# Mutating a minibinder against a DUF2507 protein

Our target was a DUF2507 domain-containing protein from Bacillaceae.

Target sequence: MKQWGAVMSETNHQLKGYELIRNDVLQLVLGKEHDHLLYWVGKSLARKYKLEQIEELHTFFKQVYWGDLSLIKQKKNEWHYELSGEWMTKDDERSYQLEAGFLAETLETQFAVATAATYTKKGKAIRLTVHFDHKDSVAI

Starting minibinder: MTLDRIKKKIREARERAERDPRYRLRVADPDGDPLRLAVHEDGALVTLSPEDEDNVYVTLLTEEDEDEGDYEYESETIPAEDVRRAIREA

A model of the two together, with the target as the first chain:
């Protein structure tokens, strides 16, 4: 006797497929350059999917299964986001450089200010920090 | 986050925008674009962003230091009908 609604494997297969690509396939293919390349890919995706407003970041992250992104603190030279998801356990070894690159490029485009993003694991969540360089962009 | 907190922030946003030219209201696009209320140059008192057909992602300013340009926020997804009611009743 099978319970289609109780243990539907179709939804579980979609989640496992994404996780397999994200956690295993990309690491095997990209090797030692994995984090560096993911960051660059994230920036390239931000240029491709050009969000019109930074408020769209939350919904975009949710739609592509990157997690729940929340702006926590806004300081002059850095913004702090928290990223969370059910897969983010203590054993989670996923690189979030993809998300970091996307976030940095989105904000850089919106504000025309050079940006970079880093992240740290904080409990069962990720703290993303976006650093703004407000130096004069006129050629020096 | 309660409906009363959202209503209070919306009322505050409207009042600040009336008195202080540094604060501007943004009107939601009829097509469901994000709505930001009472935006100071560096931050917003309330941000309402459609998440899906039934829900709105709400961000409220909880702490501000205008001299330092430091702002802290809380966020929660709220049923869209509750947010629409908060806007009407504020």
């Amino acid at each position: 006797m099978k319970q289609w609604g109780a243990v539907m494997s179709e939804t579980n297969h979609q989640l496992k497929g994404y996780e397999l690509i994200r956690n295993d396939v990309l690491q095997l293919v990209l090797g030692k350059e994995h984090d560096h390349l993911l960051y660059w890919v994230g920036k390239s995706l931000a240029r491709k999917y050009k969000l019109e407003q930074i408020e769209e970041l939350h919904t975009f992250f949710k739609q592509v299964y990157w997690g729940d992104l929340s702006l926590i603190k806004q300081k002059k030279n850095e913004w702090h986001y928290e990223l969370s998801g059910e897969w983010m356990t203590k054993d989670d070894e996923r690189s979030y450089q993809l998300e970091a690159g996307f976030l940095a490029e989105t904000l850089e485009t919106q504000f025309a200010v050079a940006t970079a993003a880093t992240y740290t694991k904080k409990g069962k969540a990720i703290r993303l920090t976006v650093h703004f360089d407000h130096k004069d962009s006129v050629a020096i | 986050m309660t409906l009363d907190r959202i209503k209070k922030k919306i009322r505050e946003a409207r009042e600040r925008a009336e008195r202080d030219p540094r604060y501007r209201l943004r009107v939601a696009d009829p097509d469901g674009d994000p709505l930001r209320l009472a935006v100071h140059e560096d931050g917003a008192l309330v941000t309402l962003s459609p998440e899906d057909e039934d829900n709105v992602y709400v961000t409220l300013l909880t702490e501000e230091d205008e001299d330092e340009g430091d702002y802290e926020y809380e966020s929660e997804t709220i049923p869209a009908e509750d947010v629409r009611r908060a806007i009407r009743e504020a």

Every structure here was predicted, and every binding outcome was inferred from those predictions, with nothing measured.

## Trial 1

We began with binder mutations K8->E, R36->Y, D42->N and E63->G, which ranked worse than the start. Only D42, in a loop, had made steady contact, through a backbone hydrogen bond to target Q74. N42 merely grazed that glutamine, although binder L37 gained packing against target E55. The lost bond may have mattered, but so may the changes elsewhere.

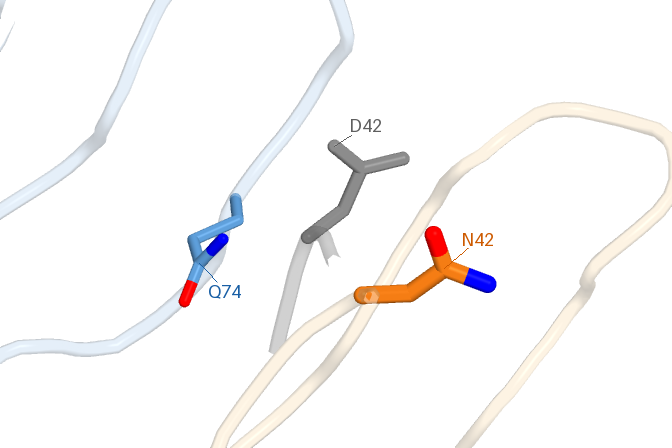
Binder D42->N beside target Q74, with the old side chain in gray, the new one in orange and the target in blue. Only one of the repeated predictions is pictured each time, with dashes for its possible hydrogen bonds; a bond that most other predictions lack is treated as absent in the text.

## Trial 2

With E51->D and S75->A, predicted affinity decreased. Binder E51, on strand 3, had rested against target H58 and K62 and formed a salt bridge with the lysine. Aspartate, one carbon shorter, kept the bridge and hydrogen-bonded to H58, but lost the packing and sat near target D68, another negative charge. Binder position 75 stayed marginal, so the shorter reach at 51 was a plausible cause.

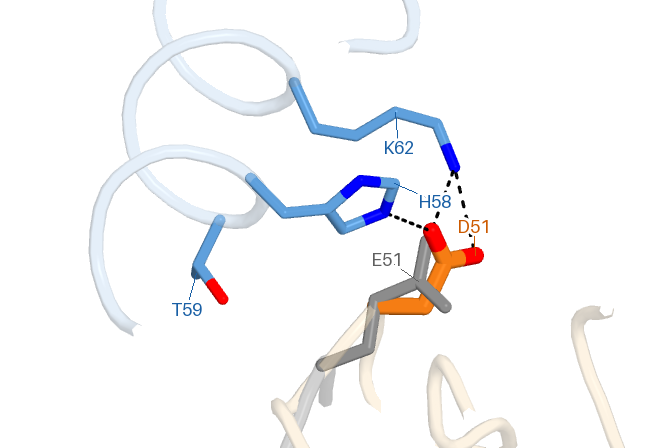
Binder E51->D with target H58, T59 and K62.

## Trial 3

R36->H and Y73->Q made the design far less likely to bind, by the model. Binder R36 had no steady partner, whereas Y73, on strand 5, had packed against target L71 and Q74, hydrogen-bonded to Q74 and paired backbones with target I72. The variant could not be placed reliably, so blaming the missing ring remained an inference.

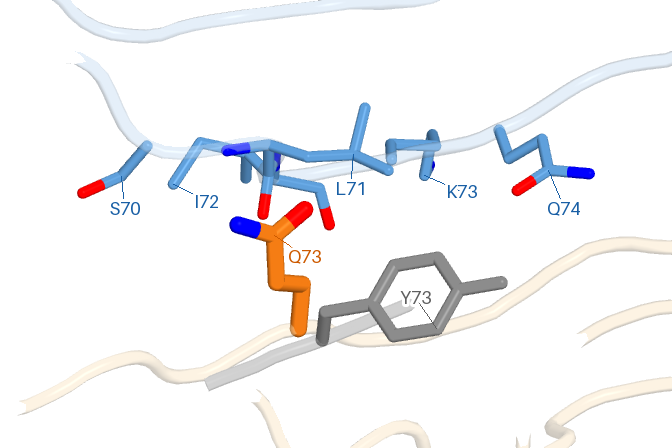
Binder Y73->Q, laid onto the earlier design's pose, with target S70 through Q74.

## Trial 4

Next came G43->N and Y73->V, which were predicted to weaken binding. Binder position 43 lost only a glancing contact. V73 nestled against target L71, I72 and K73, but without tyrosine's hydrogen bonds. Binder S49 and D70 gained packing, while Y57 lost its bond to target L69 and E72 its packing on target K73. Valine generally suits strands, yet hydrophobic contact apparently did not replace everything tyrosine had supplied.

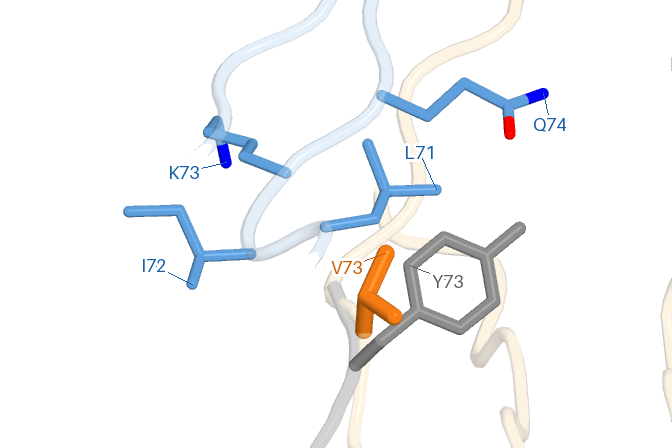
Binder Y73->V against target L71, I72, K73 and Q74.

## Trial 5

The combination K8->R, L25->I, E41->D and Y57->R ranked worse. Of these positions, only 57, on strand 4, engaged the target. Its tyrosine had leaned on target H58 and hydrogen-bonded to S70 and the L69 backbone. Arginine preserved the H58 and S70 contacts and exchanged the L69 bond for a salt bridge with target D68. Perhaps a flexible, charged chain fitted less well than a ring, though it was not tested alone.

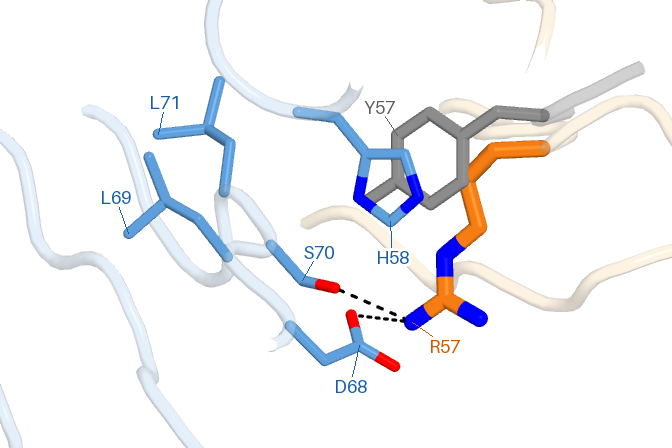
Binder Y57->R among target H58, D68, L69, S70 and L71.

## Trial 6

Predicted affinity decreased sharply with R36->A and S75->Q. Binder R36, on strand 2, had lacked a steady contact, and S75, on strand 5, had only brushed target S70 and L71. No dependable complex emerged for the variant, and the old contacts did not explain so large a loss.

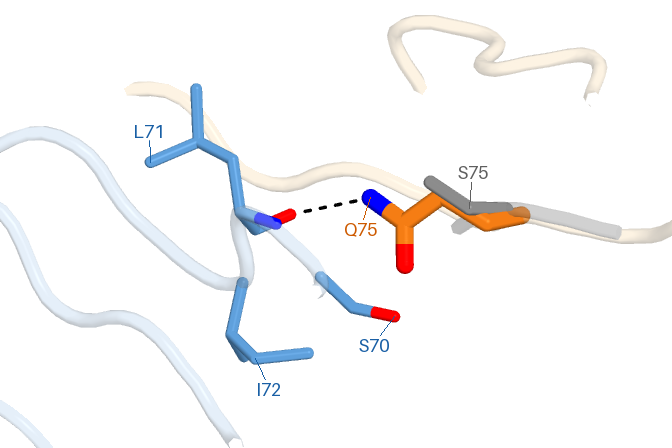
Binder S75->Q near target S70, L71 and I72.

## Trial 7

What about Y73->W with S75->N? This pair was expected to hurt badly, and the model found no convincing way to seat the binder. Tryptophan is aromatic, but it is bulkier than tyrosine and lacks its hydroxyl, so it may have fitted poorly by target L71 and Q74. The nearby asparagine could also have contributed.

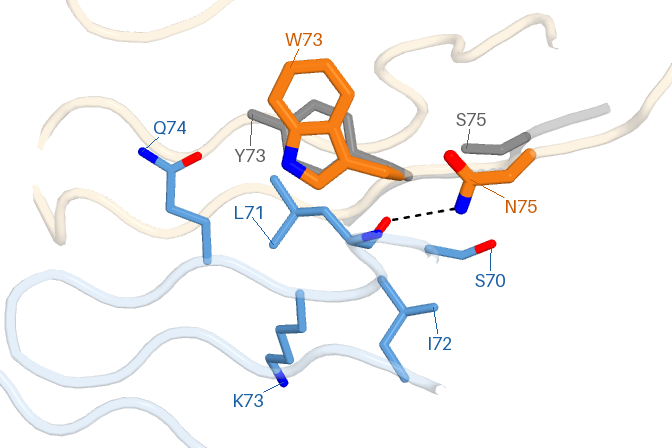
Binder Y73->W and S75->N alongside target S70 through Q74.

## Trial 8

Together, S49->E, P50->A, Y57->R and E72->H ranked far worse. Binder S49 had hydrogen-bonded to the backbone of target E55, the P50 backbone to target T59, and E72 had formed a salt bridge with target K73. The ring against target H58 was replaced too. Glutamate at 49 might have repelled E55, but the new arrangement was too uncertain to tell.

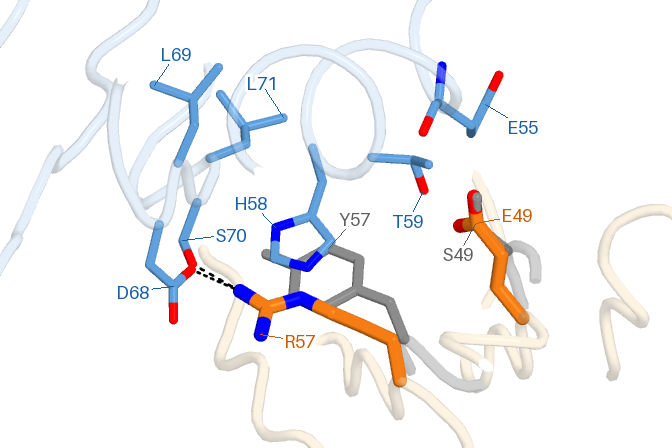
Binder Y57->R and S49->E with target E55, H58, T59 and D68 through L71.

## Trial 9

D42->R, E51->H, Y71->Q and Y73->N were predicted to weaken binding greatly. Binder D42, Y71 and Y73 had all converged on target Q74, with Y71 pairing backbone to backbone, while E51 had supplied the charge opposite target K62. No trustworthy pose remained, possibly because contacts with the target's strand and helix were disturbed at once.

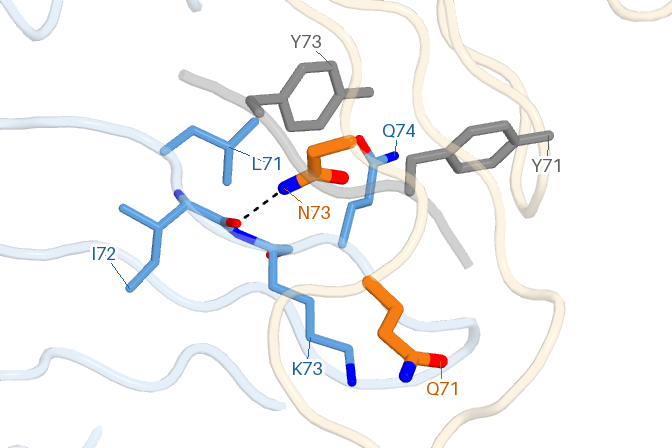
Binder Y73->N and Y71->Q opposite target L71 through Q74.

## Trial 10

The pair D42->N and Y73->N ranked far worse, leaving the binder's placement unresolved. Asparagine is small and polar, and probably could not cover target L71 and Q74 as tyrosine had. Remember, though, that D42->N had also appeared in the losing first trial, so the blame could have been shared.

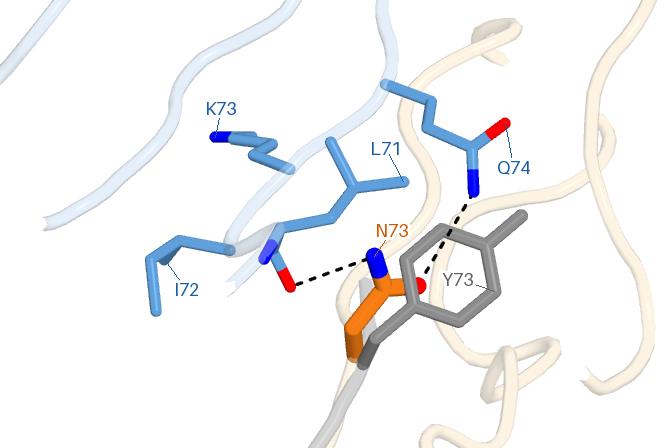
Binder Y73->N beside target L71, I72, K73 and Q74.

## Trial 11

By the model, E51->R with E68->D was much less likely to bind. Binder E68 lay in a loop without steady target contact, which pointed suspicion at position 51. There, arginine put a positive charge where glutamate had paired with target K62. Repulsion was a reasonable guess, with no reliable structure to confirm it.

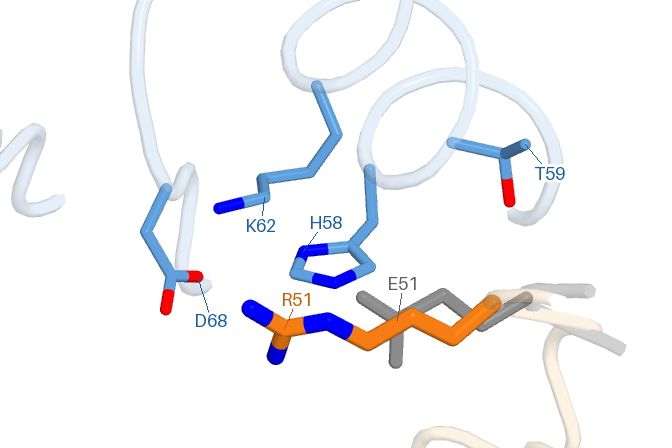
Binder E51->R with target H58, T59, K62 and D68.

## Trial 12

After P34->V, R36->A, S49->E and E51->D, predicted affinity decreased steeply, and the new contacts could not be assigned. Binder S49 and E51 had held the target helix at E55, H58 and K62, so an added acid and a shortened one may both have been unwelcome. However, R36->A had also accompanied a large loss before.

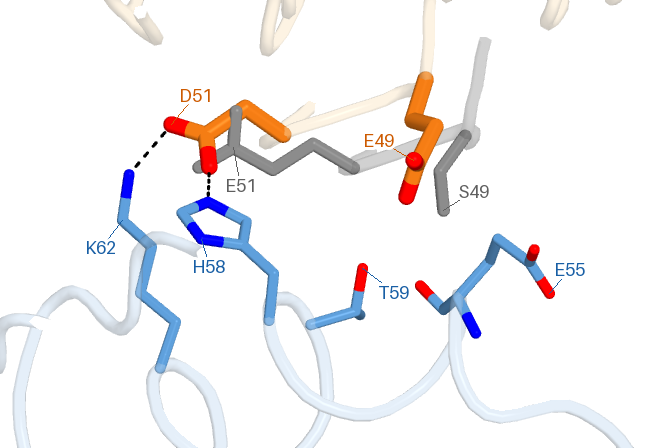
Binder E51->D and S49->E facing target E55, H58, T59 and K62.

## Trial 13

Y71->S and E72->W left predicted affinity about the same. On strand 5, S71 gave up the packing on target Q74 but kept the backbone pairing, which needs no ring. W72 lay against target K73 without the old salt bridge. Binder D70 took over that bridge and packed against target K73 and K75, perhaps compensating. Neither mutation was kept.

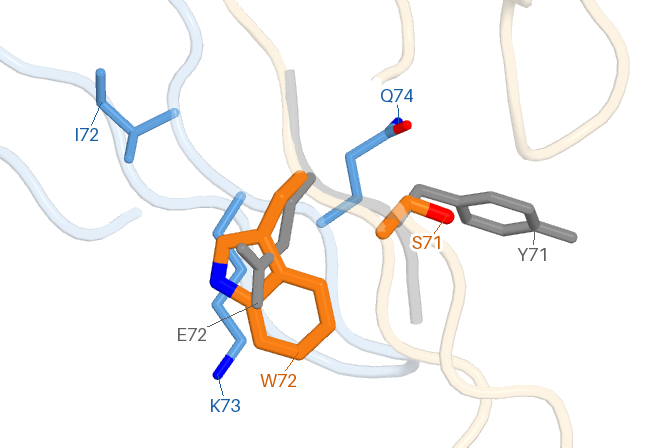
Binder Y71->S and E72->W with target I72, K73 and Q74.

## Trial 14

The ranking hardly moved with P50->V and E72->Y. Valine retained proline's backbone hydrogen bond to target T59. Tyrosine still packed against target K73, with a hydrogen bond replacing the salt bridge. Binder position 72 therefore seemed not to need a negative charge. The starting sequence remained the best design so far.

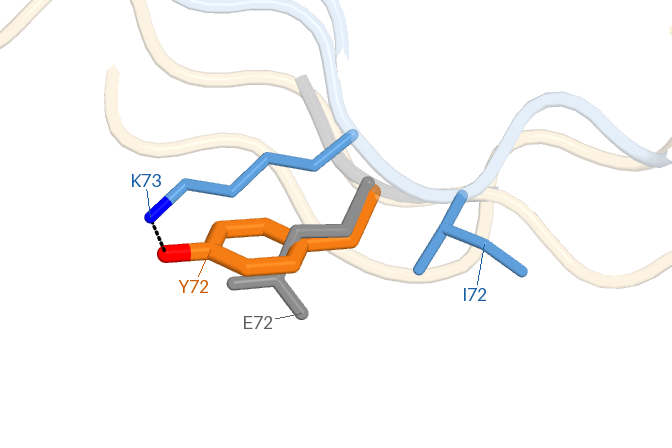
Binder E72->Y next to target I72 and K73.

## Trial 15

Then came E51->Y, D70->Q, Y71->L and Y73->N, a set expected to hurt severely. Binder D70 had only skimmed the target, but the other mutations removed the acid facing target K62 and the rings along target L71 and Q74. The model settled on no clear complex, as in the other trials containing Y73->N, although none isolated that mutation.

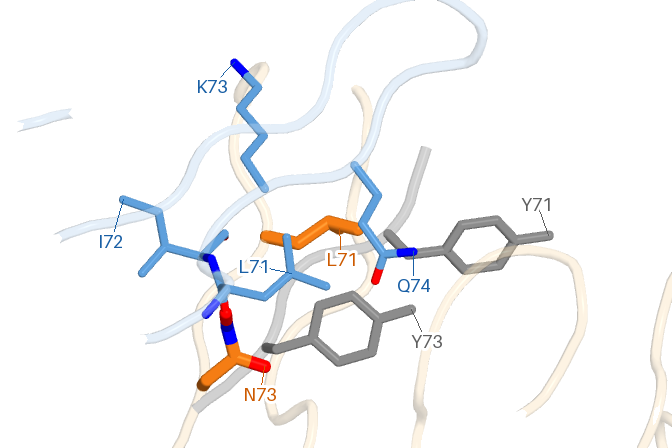
Binder Y73->N and Y71->L along target L71 through Q74.

## Trial 16

D42->G and Y57->F were predicted to strengthen binding. Glycine preserved the loop's backbone bond to target Q74. Phenylalanine, lacking the hydroxyl, lost the hydrogen bonds to target L69 and S70 and packed against H58 and S70. Binder E51 also came close to the like-charged target D68.

Why might losing hydrogen bonds be acceptable? A hydroxyl must shed water to enter an interface, and its new bonds may not repay that cost. The glycine could equally have helped. Both mutations were carried forward in the best design so far.

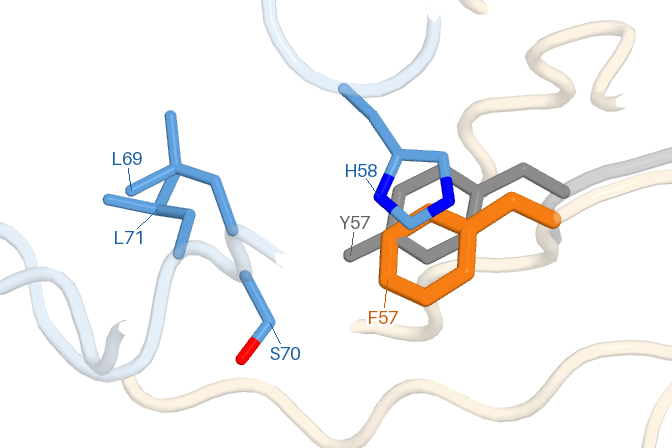
Binder Y57->F against target H58, L69, S70 and L71.

## Trial 17

On that background, Y23->W, E41->D, S49->V and L61->V increased predicted affinity. Binder positions 23 and 61 made no steady contact before or after. D41 gained a backbone hydrogen bond to target Q74, and V49 traded serine's bond to the target E55 backbone for packing against that residue. Even a glutamate offers a nonpolar stem, which may have suited valine.

Elsewhere, binder E51 gained a hydrogen bond to target H58 and D70 settled against target K75, while Y73 stopped packing on target Q74. The credit could not be divided, and all four mutations joined the best design so far.

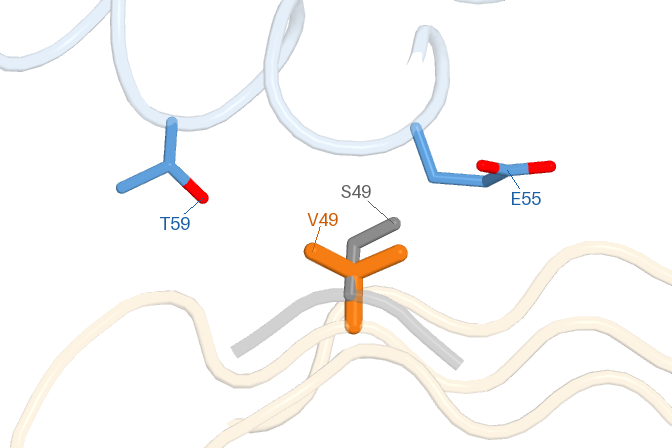
Binder S49->V beside target E55 and T59.

## Trial 18

P34->Q, V49->H, E72->D and Y73->I ranked far worse than the best design so far. Binder P34 had by now been resting on target E55, whereas glutamine hydrogen-bonded to target Q53. H49 packed against target E55 and E56, and D72 swapped packing on target K73 for a salt bridge. I73 kept the packing and backbone pairing but lost the hydrogen bond to target Q74.

Binder P50 also lost its bond to target T59, and F57 its packing on target S70, although E51 no longer sat near target D68. These scattered changes suggested that the binder had shifted, and the mutations were dropped.

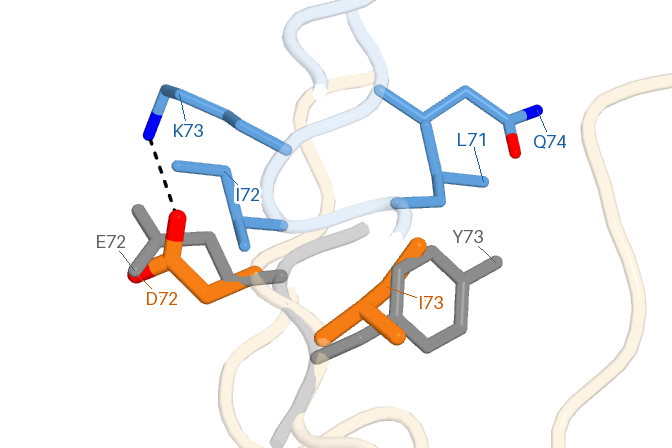
Binder Y73->I and E72->D with target L71 through Q74.

## What the predictions favored

The overall best came from trial 17 and ranked better than the start, with a confidently predicted interface. It carried Y23->W, E41->D, D42->G, S49->V, Y57->F and L61->V.

Final sequence: MTLDRIKKKIREARERAERDPRWRLRVADPDGDPLRLAVHDGGALVTLVPEDEDNVFVTLVTEEDEDEGDYEYESETIPAEDVRRAIREA

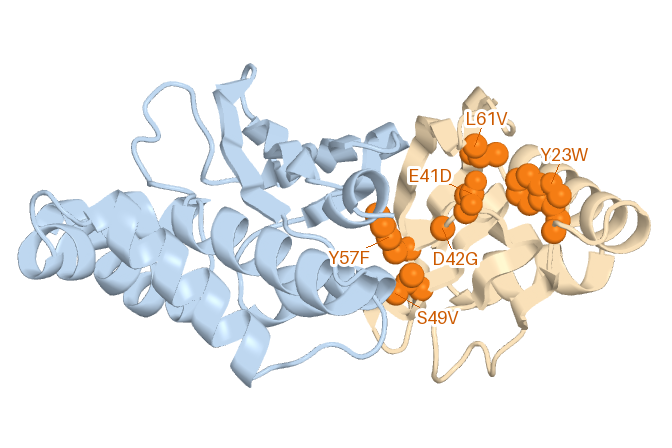
The whole final complex, with the target pale blue, the binder pale orange and side chains that differ from the start as orange spheres.

So what did this target want? Mutations always came in groups, so each preference was an inference. Along the target's strand, the predictions favored backbone pairing from binder positions 71 and 73 to target Q74 and I72. Tyrosine seemed best at 73, offering a ring for target L71 and a hydrogen bond to Q74. Serine was tolerated at binder position 71, as were aromatic residues at 72.

Along the target's helix, the predictions favored glutamate at binder position 51, long enough to pack against target H58 and pair with K62, and phenylalanine at 57 against target H58 and S70. Binder P34, T47 and a compact, nonpolar V49 gathered around target E55, with R36 adding a salt bridge in the final complex. Either proline or valine at 50 supplied the backbone bond to target T59.

The changes to avoid, by the model, were replacing binder Y73, shortening E51 or removing its negative charge, and placing arginine at 57 or glutamate or histidine at 49. Binder R36 and S75 also deserved caution, because every variant that altered either ranked worse, however little they had touched the target at the start.